Scientist: A phenylalanine on a helix, beside a broad face of strands, marks this site on a factor H binding protein-like C-terminal domain-containing protein from Neisseria weixii. The binder is a nanobody, numbered sequentially along its chain.

Target: MSGSFQYKGVALSSNGQGVFNYHVDFAQKTGSGEITGLKEHGHITLHKAVITDKLDSTLFQGITSKPMAGIEGKATGSNLDCNPVYRLGFFGPKAEEIAGHIEVRNQDPIHKHTYTTHPIGFSGLRQ

Starting nanobody: DVQLVESGGGLVQPGGSLRLSCAASESIPGYNPMAWYRQGPGEQRELVAVIIGERITLYADSVKGRFTISRDNAKNMVYLLMSNLRPEDTAVYYCNRQGRGPWGQGTQVTVSS

Co-folded model of the target and the binder:
């Protein structure tokens, strides 16, 4: 794959639906994007990160794990504690789709071994 | 494009259960995202559930804990198991690849006593 492409689609949280936008530059092997419209999180920035062929596929496939092409990067926004990591994979023979999630984990300040998890999932189609 | 046909809807009492099915005209690779949407009378179509690959599932708050999305790639099927149904779940339900058109006819779910 060469060239740069925009991907657009939706993001879903436990409280609503937003808009996912992501740019991939296959020549530079980088991607970045944003999620907007999730009321509890405001404008989420999906910070620039590099394409890897060693993404852990258990994020997308059940028990069996093998490396896959994807991006792992930092996400920032309202109520996204500890600068969580976003992860996405490339899907389809021409990378026509991307999909992934942010797994927000907040340690309970009173019960230090207890976490709350608020997944934010997203998917997009190449424009 | 893959054609998607919804089935399994019907009339059910509050608290009841239904399993909706989404049959694909072609093989859908297991990593491709699939989703269920619904549209009630006079309402906009809303996202209900998403499955990404085999493991990542996402639900609208209104159905979380009551609905389960799953897929069977060997049969080219996506399912929505709905339990503890409420009158506000009454809608036409659609499956789709991330909201991409064209939409199918959907399957009507009516929750009424």
């Amino acid at each position: 794959m060469s060239g740069s492409f925009q991907y657009k689609g939706v993001a879903l949280s436990s409280n609503g639906q937003g808009v996912f936008n992501y740019h991939v530059d296959f020549a530079q092997k980088t991607g970045s994007g944003e999620i907007t419209g999730l009321k509890e999180h405001g404008h989420i920035t999906l910070h620039k990160a590099v394409i890897t062929d060693k993404l852990d596929s258990t994020l997308f496939q059940g028990i069996t794990s093998k490396p896959m092409a994807g991006i792992e990067g930092k996400a920032t926004g309202s109520n996204l504690d500890c600068n969580p990591v976003y992860r996405l994979g490339f899907f389809g023979p021409k990378a026509e789709e991307i999909a992934g999630h942010i797994e927000v984990r907040n340690q309970d300040p009173i019960h230090k071994h207890t976490y709350t998890t608020h997944p934010i999932g997203f998917s997009g189609l190449r424009q | 494009d893959v054609q998607l046909v919804e089935s399994g809807g019907g009339l059910v009492q509050p608290g009841g259960s239904l399993r909706l099915s989404c049959a694909a005209s072609e093989s859908i690779p297991g990593y491709n995202p699939m989703a269920w949407y619904r549209q009630g009378p006079g309402e906009q179509r809303e996202l209900v559930a998403v499955i990404i690959g085999e493991r990542i599932t996402l639900y609208a708050d209104s159905v979380k804990g009551r609905f389960t999305i799953s897929r069977d790639n060997a049969k080219n099927m996506v399912y929505l198991l709905m339990s503890n149904l409420r009158p506000e779940d009454t809608a036409v339900y659609y499956c789709n690849r991330q909201g991409r058109g064209p939409w199918g006819q959907g399957t009507q779910v009516t929750v009424s006593s």

Colleague: That is target F60, which the nanobody's CDR2 loop meets. Every structure and outcome here is computed, not measured. Each mutant is built from and compared with the reference, the best design so far.

Scientist: What does R55S/Q98N/R100G do?

Colleague: It is predicted to be harmless, leaving the reference unchanged. In CDR2, S55 loses arginine's hydrogen bond to the target's T58 backbone. In CDR3, N98 still bonds to target S123, while G100 gives up a salt bridge to target E97. Those lost links seem dispensable here.

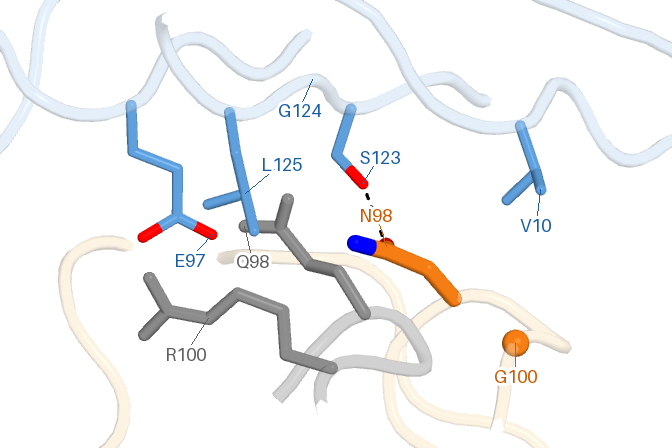
Q98N/R100G near target E97, S123 and L125, with old side chains gray, new ones orange and target residues blue. Here and below, any dashes link polar atoms that lie close in one sampled model; the description keeps to bonds found in a majority of the models.

Scientist: And I56N/Q98N/R100M?

Colleague: This mutant ranks lower and cannot be placed reliably on the target. I56 in CDR2 lies against target L59, F60 and H101, so a polar amide in that largely greasy spot is a plausible cause, though not isolated.

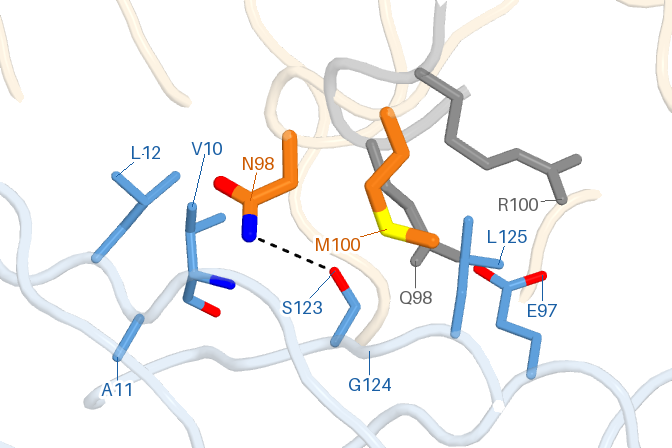
Q98N/R100M beside target V10, E97, S123 and L125.

Scientist: How about I52D/R55P/Q98E?

Colleague: It is predicted to be very harmful, and its placement is uncertain. Aspartate puts charge where CDR2's I52 meets target F60, proline constrains the loop, and glutamate adds charge near target E97. Any could contribute.

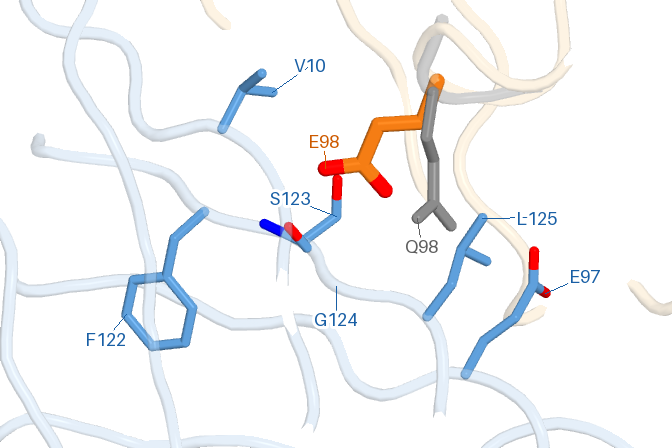
Q98E, overlaid on the earlier design's pose, near target E97 and S123.

Scientist: What happens with G53V?

Colleague: It ranks higher and becomes the reference. This CDR2 glycine only grazes target F60, whereas valine rests against F60 and Q61, probably filling a gap. Binder R55 also settles against both, and the gain comes despite R100 losing its salt bridge.

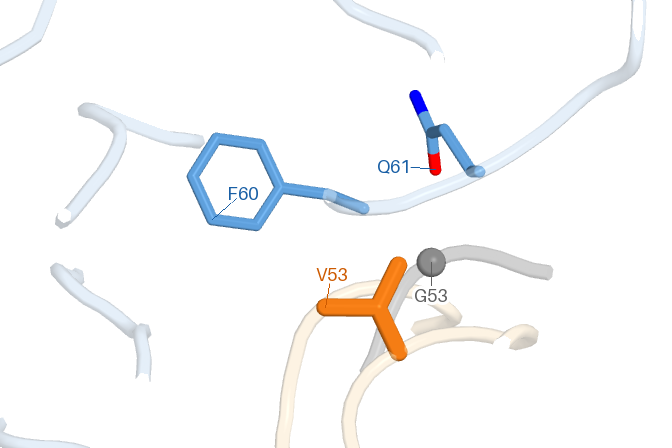
G53V beside target F60 and Q61.

Scientist: Then V53G/E54Y/R100G?

Colleague: The mutant ranks far lower, with no dependable pose. It removes the valine's packing and R100's contact with target L125. It also replaces E54, which touches target Q61 and hydrogen-bonds to the F60 and G62 backbones.

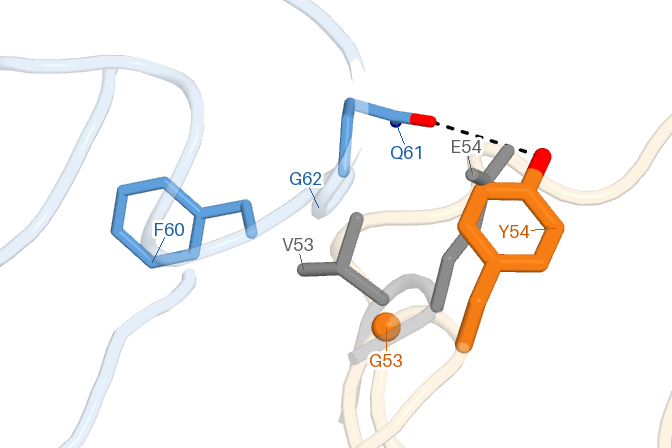
V53G/E54Y near target F60, Q61 and G62.

Scientist: And G30L/E54Y/R100T?

Colleague: Again the prediction is very harmful, and no pose is convincing. G30 in CDR1 has no lasting contact to lose. The shared E54Y suggests that a ring suits this turn poorly, but positions 30 and 100 change too.

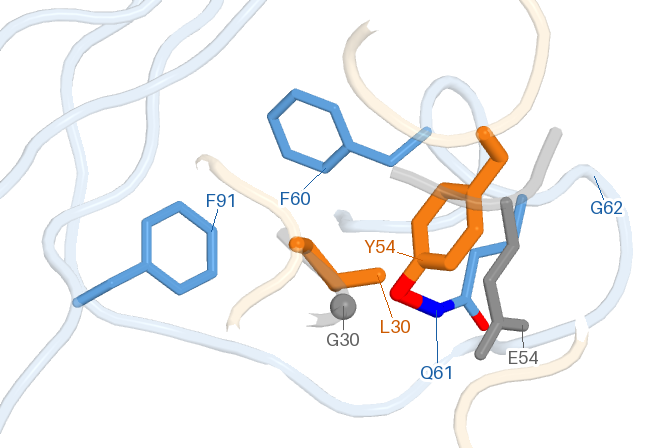
G30L/E54Y near target F60, Q61, G62 and F91.

Scientist: What about N32A in CDR1?

Colleague: It is predicted to be harmless, and the reference stays. Asparagine and alanine both merely brush target E97, so the amide apparently adds little.

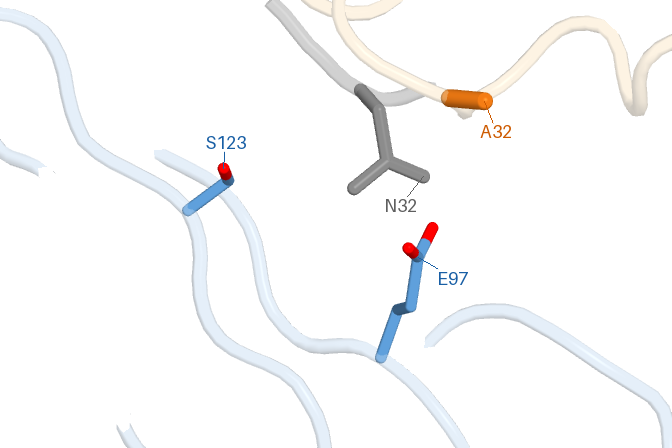
N32A near target E97 and S123.

Scientist: How does P33F/L58V/Q98N fare?

Colleague: It ranks higher, so all three carry forward. In CDR1, proline's contact with target S123 gives way to a ring against V10 and L12, a sensible hydrophobic match. V58 in CDR2 trades target L12, P119 and I120 for S13, and N98 loses glutamine's bond to target S123. No substitution can take the credit alone.

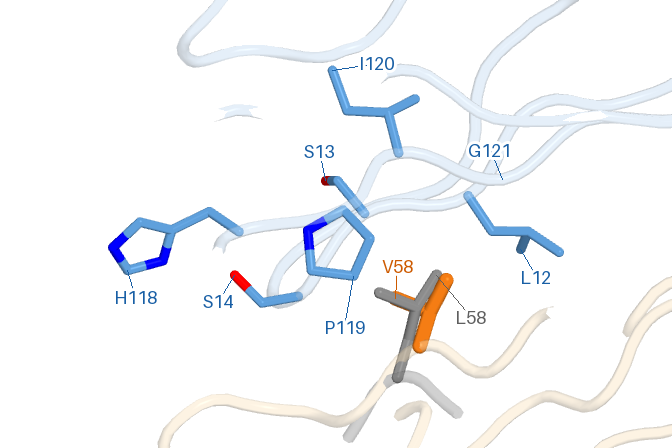
L58V among target L12, S13, P119 and I120.

Scientist: What does R55H do?

Colleague: It is predicted to be harmful. Arginine lies along target L59 and F60 and bonds to the backbones of T58, F60 and G62. Histidine bonds only around F60 and Q61, and the pose shifts. Arginine's reach probably suits this reference better.

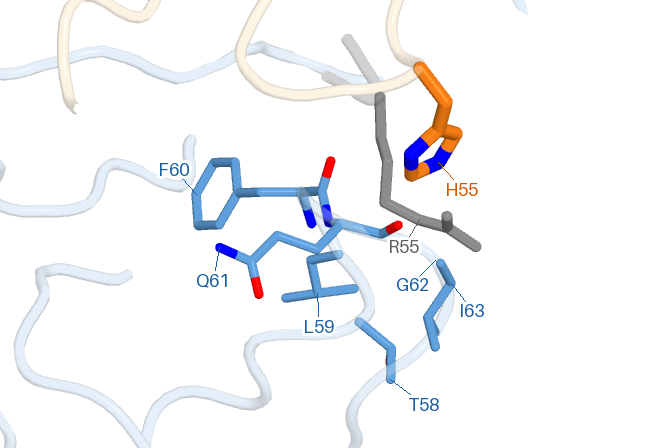
R55H beside target residues T58 through I63.

Scientist: And E54H/V58I/N98F?

Colleague: That ranks far lower. I58 adds contact with target L12 and F98 meets target V10, but H54 loses the bonds to the target's F60 and G62 backbones, and binder R55 lets go of T58. Extra packing seems not to repay those losses.

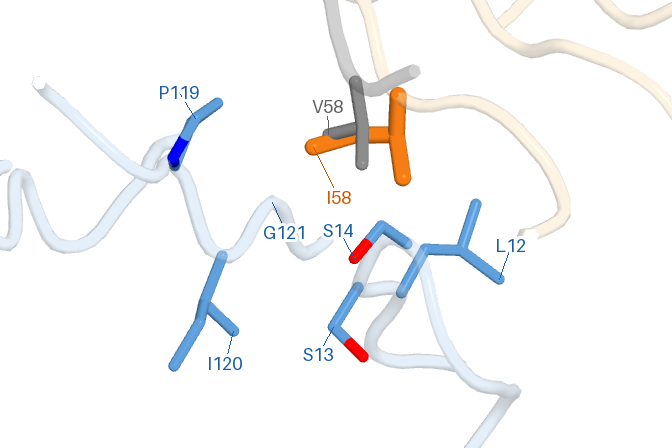
V58I near target L12, S13 and P119.

Scientist: How about F33D/V50Y/I56V?

Colleague: These are predicted to be very harmful together. D33 bonds to target S123 but abandons V10 and L12. Y50 in CDR2 keeps target L12 and adds G121, while the shorter V56 leaves target F60 for H101 and P119. Losing hydrophobic cover at both patches may explain it.

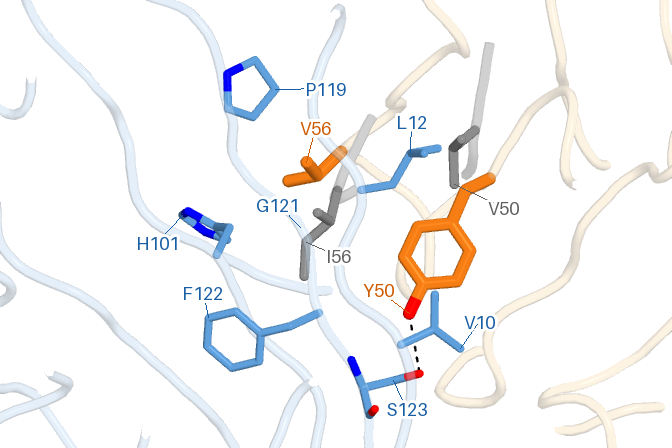
V50Y/I56V near target L12, H101, P119 and G121.

Scientist: What about P29S/Y31I/N32A, all in CDR1?

Colleague: This mutant ranks far higher and is the new reference. Position 29 stays out of contact, and I31 gives up tyrosine's packing against target F91, E97 and A99. The pose shifts: A32 now meets F91, both A32 and F33 make backbone hydrogen bonds to E97, and framework L47 gains one to target Q17. Since N32A alone changes little, its neighbours probably help the loop settle.

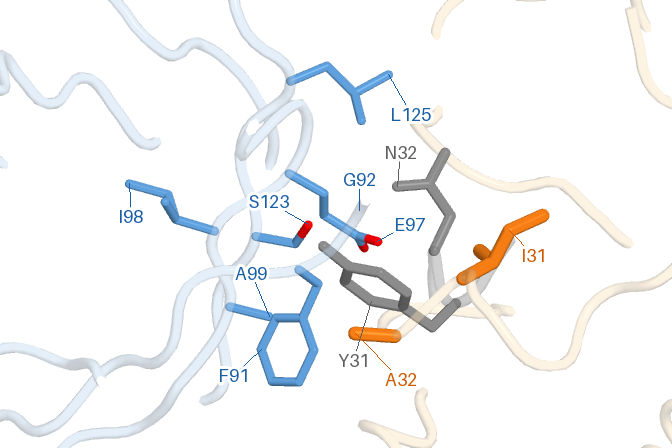
Y31I/N32A near target F91, E97 and A99.

Scientist: And A32N/V58L/N98Q?

Colleague: It ranks far lower. N32 still bonds to target E97, but the backbone bonds from positions 32 and 33 vanish. L58 swaps target S13 for I120 and G121, and Q98 moves from target L125 to V10. The close CDR1 fit appears disrupted.

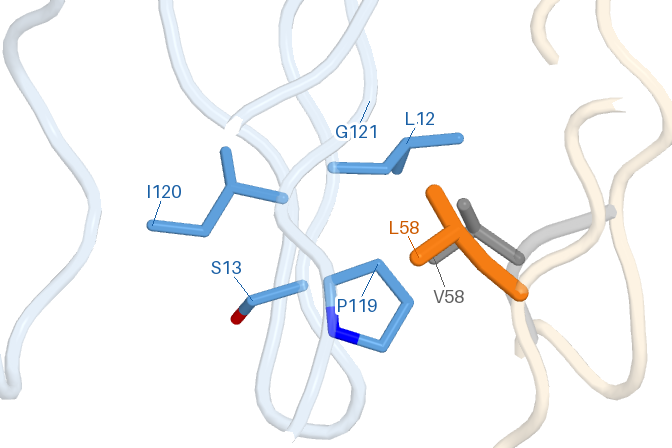
V58L near target L12, S13, I120 and G121.

Scientist: What of A32N/V53G/V58L?

Colleague: The prediction is very harmful. N32 keeps target F91 but loses the backbone bond to E97, and G53 scarcely reaches target F60. L58 again leaves target S13, and binder L47 loses V10 and Q17. The damage may well be shared.

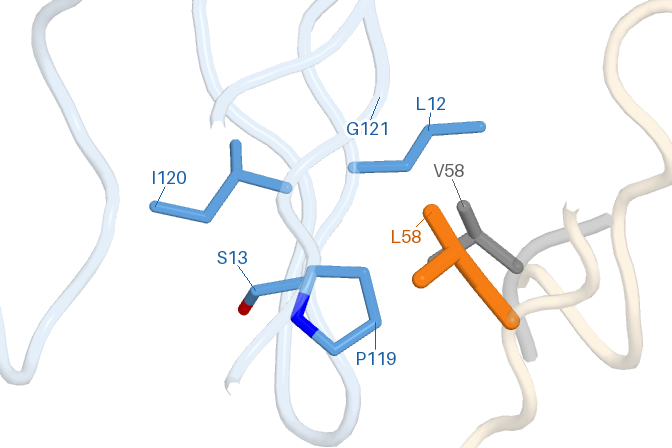
V58L beside target L12, S13, P119 and I120.

Scientist: How does I52Y/I56F/R100S do?

Colleague: It ranks far lower. Y52 gains bonds to the target's G121 and F122 backbones, yet both new rings lose the isoleucines' contact with target F60, and binder E54 loses its backbone bond there. S100 also drops arginine's bond to target K8. The rings may be too bulky to let CDR2 close around F60.

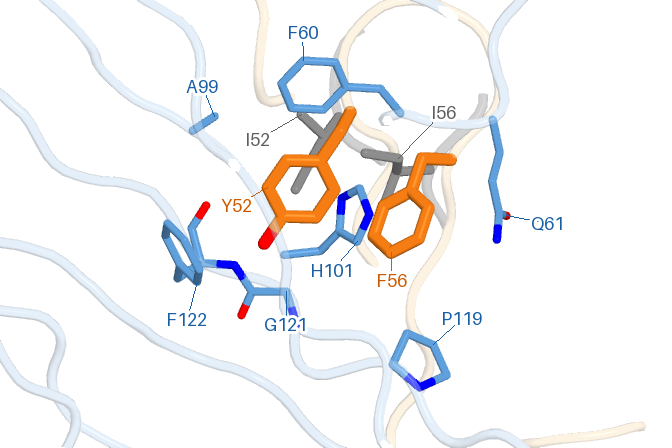
I52Y/I56F among target F60, H101, G121 and F122.

Scientist: And G30R/I31P/V58N?

Colleague: This is predicted to be very harmful. Positions 30 and 31 make only glancing contact before and after. N58 bonds to the target's P119 backbone but gives up packing against L12 and S13, and binder L47 loses V10 and Q17. An amide may suit that patch poorly, though proline could also distort CDR1.

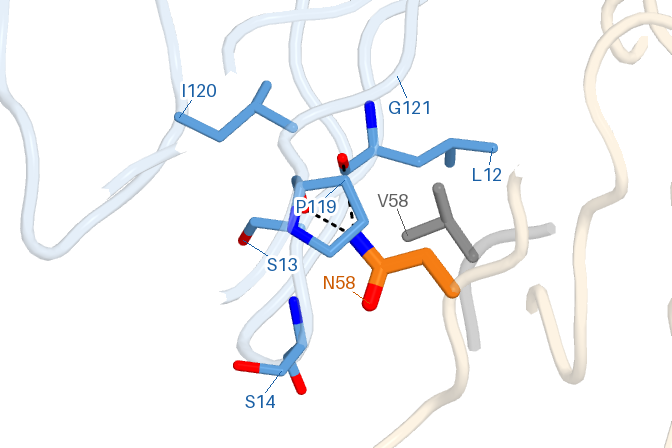
V58N near target L12, S13 and P119.

Scientist: What about G30D/R55S/Y59N?

Colleague: It ranks far lower. D30 gains a bond to the target's G92 backbone, and CDR2 position 59 remains peripheral. S55 bonds only to target F60, losing T58 and G62, and binder I56 loses target L59. R55S is tolerated in the starting design, but arginine now has more contacts to forfeit.

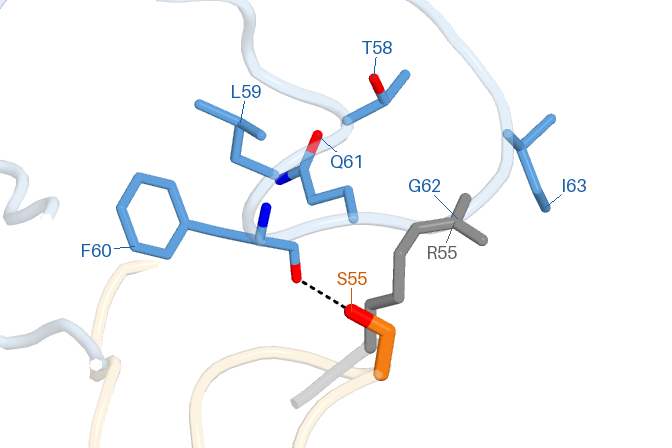
R55S beside target T58, L59, F60 and G62.

Scientist: Which design is best overall?

Colleague: The one carrying P29S/Y31I/N32A/P33F/G53V/L58V/Q98N, which ranks far higher than the start and has a confidently modelled interface.

Its sequence: DVQLVESGGGLVQPGGSLRLSCAASESISGIAFMAWYRQGPGEQRELVAVIIVERITVYADSVKGRFTISRDNAKNMVYLLMSNLRPEDTAVYYCNRNGRGPWGQGTQVTVSS

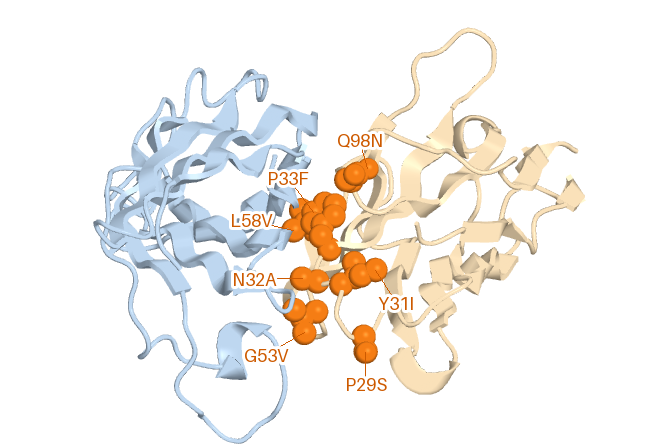
The whole final complex, with the target pale blue, the binder pale orange and side chains that differ from the start as orange spheres.

Scientist: So what does this target want?

Colleague: The predictions favor branched hydrophobic side chains at binder positions 52, 53 and 56 around target F60, with E54 and a long R55 bonding to the backbone there. Across the strands they favor a small A32 and an aromatic F33, both making backbone bonds to target E97, which also pairs with binder R97. L47, V50 and a compact V58 cover target L12. They disfavor rings at 52, 54 or 56, polar replacements in the hydrophobic patches, and losing V53 or R55 from the final design. Among these preferences, only V53 over glycine and R55 over histidine rest on single substitutions, so the rest are less certain.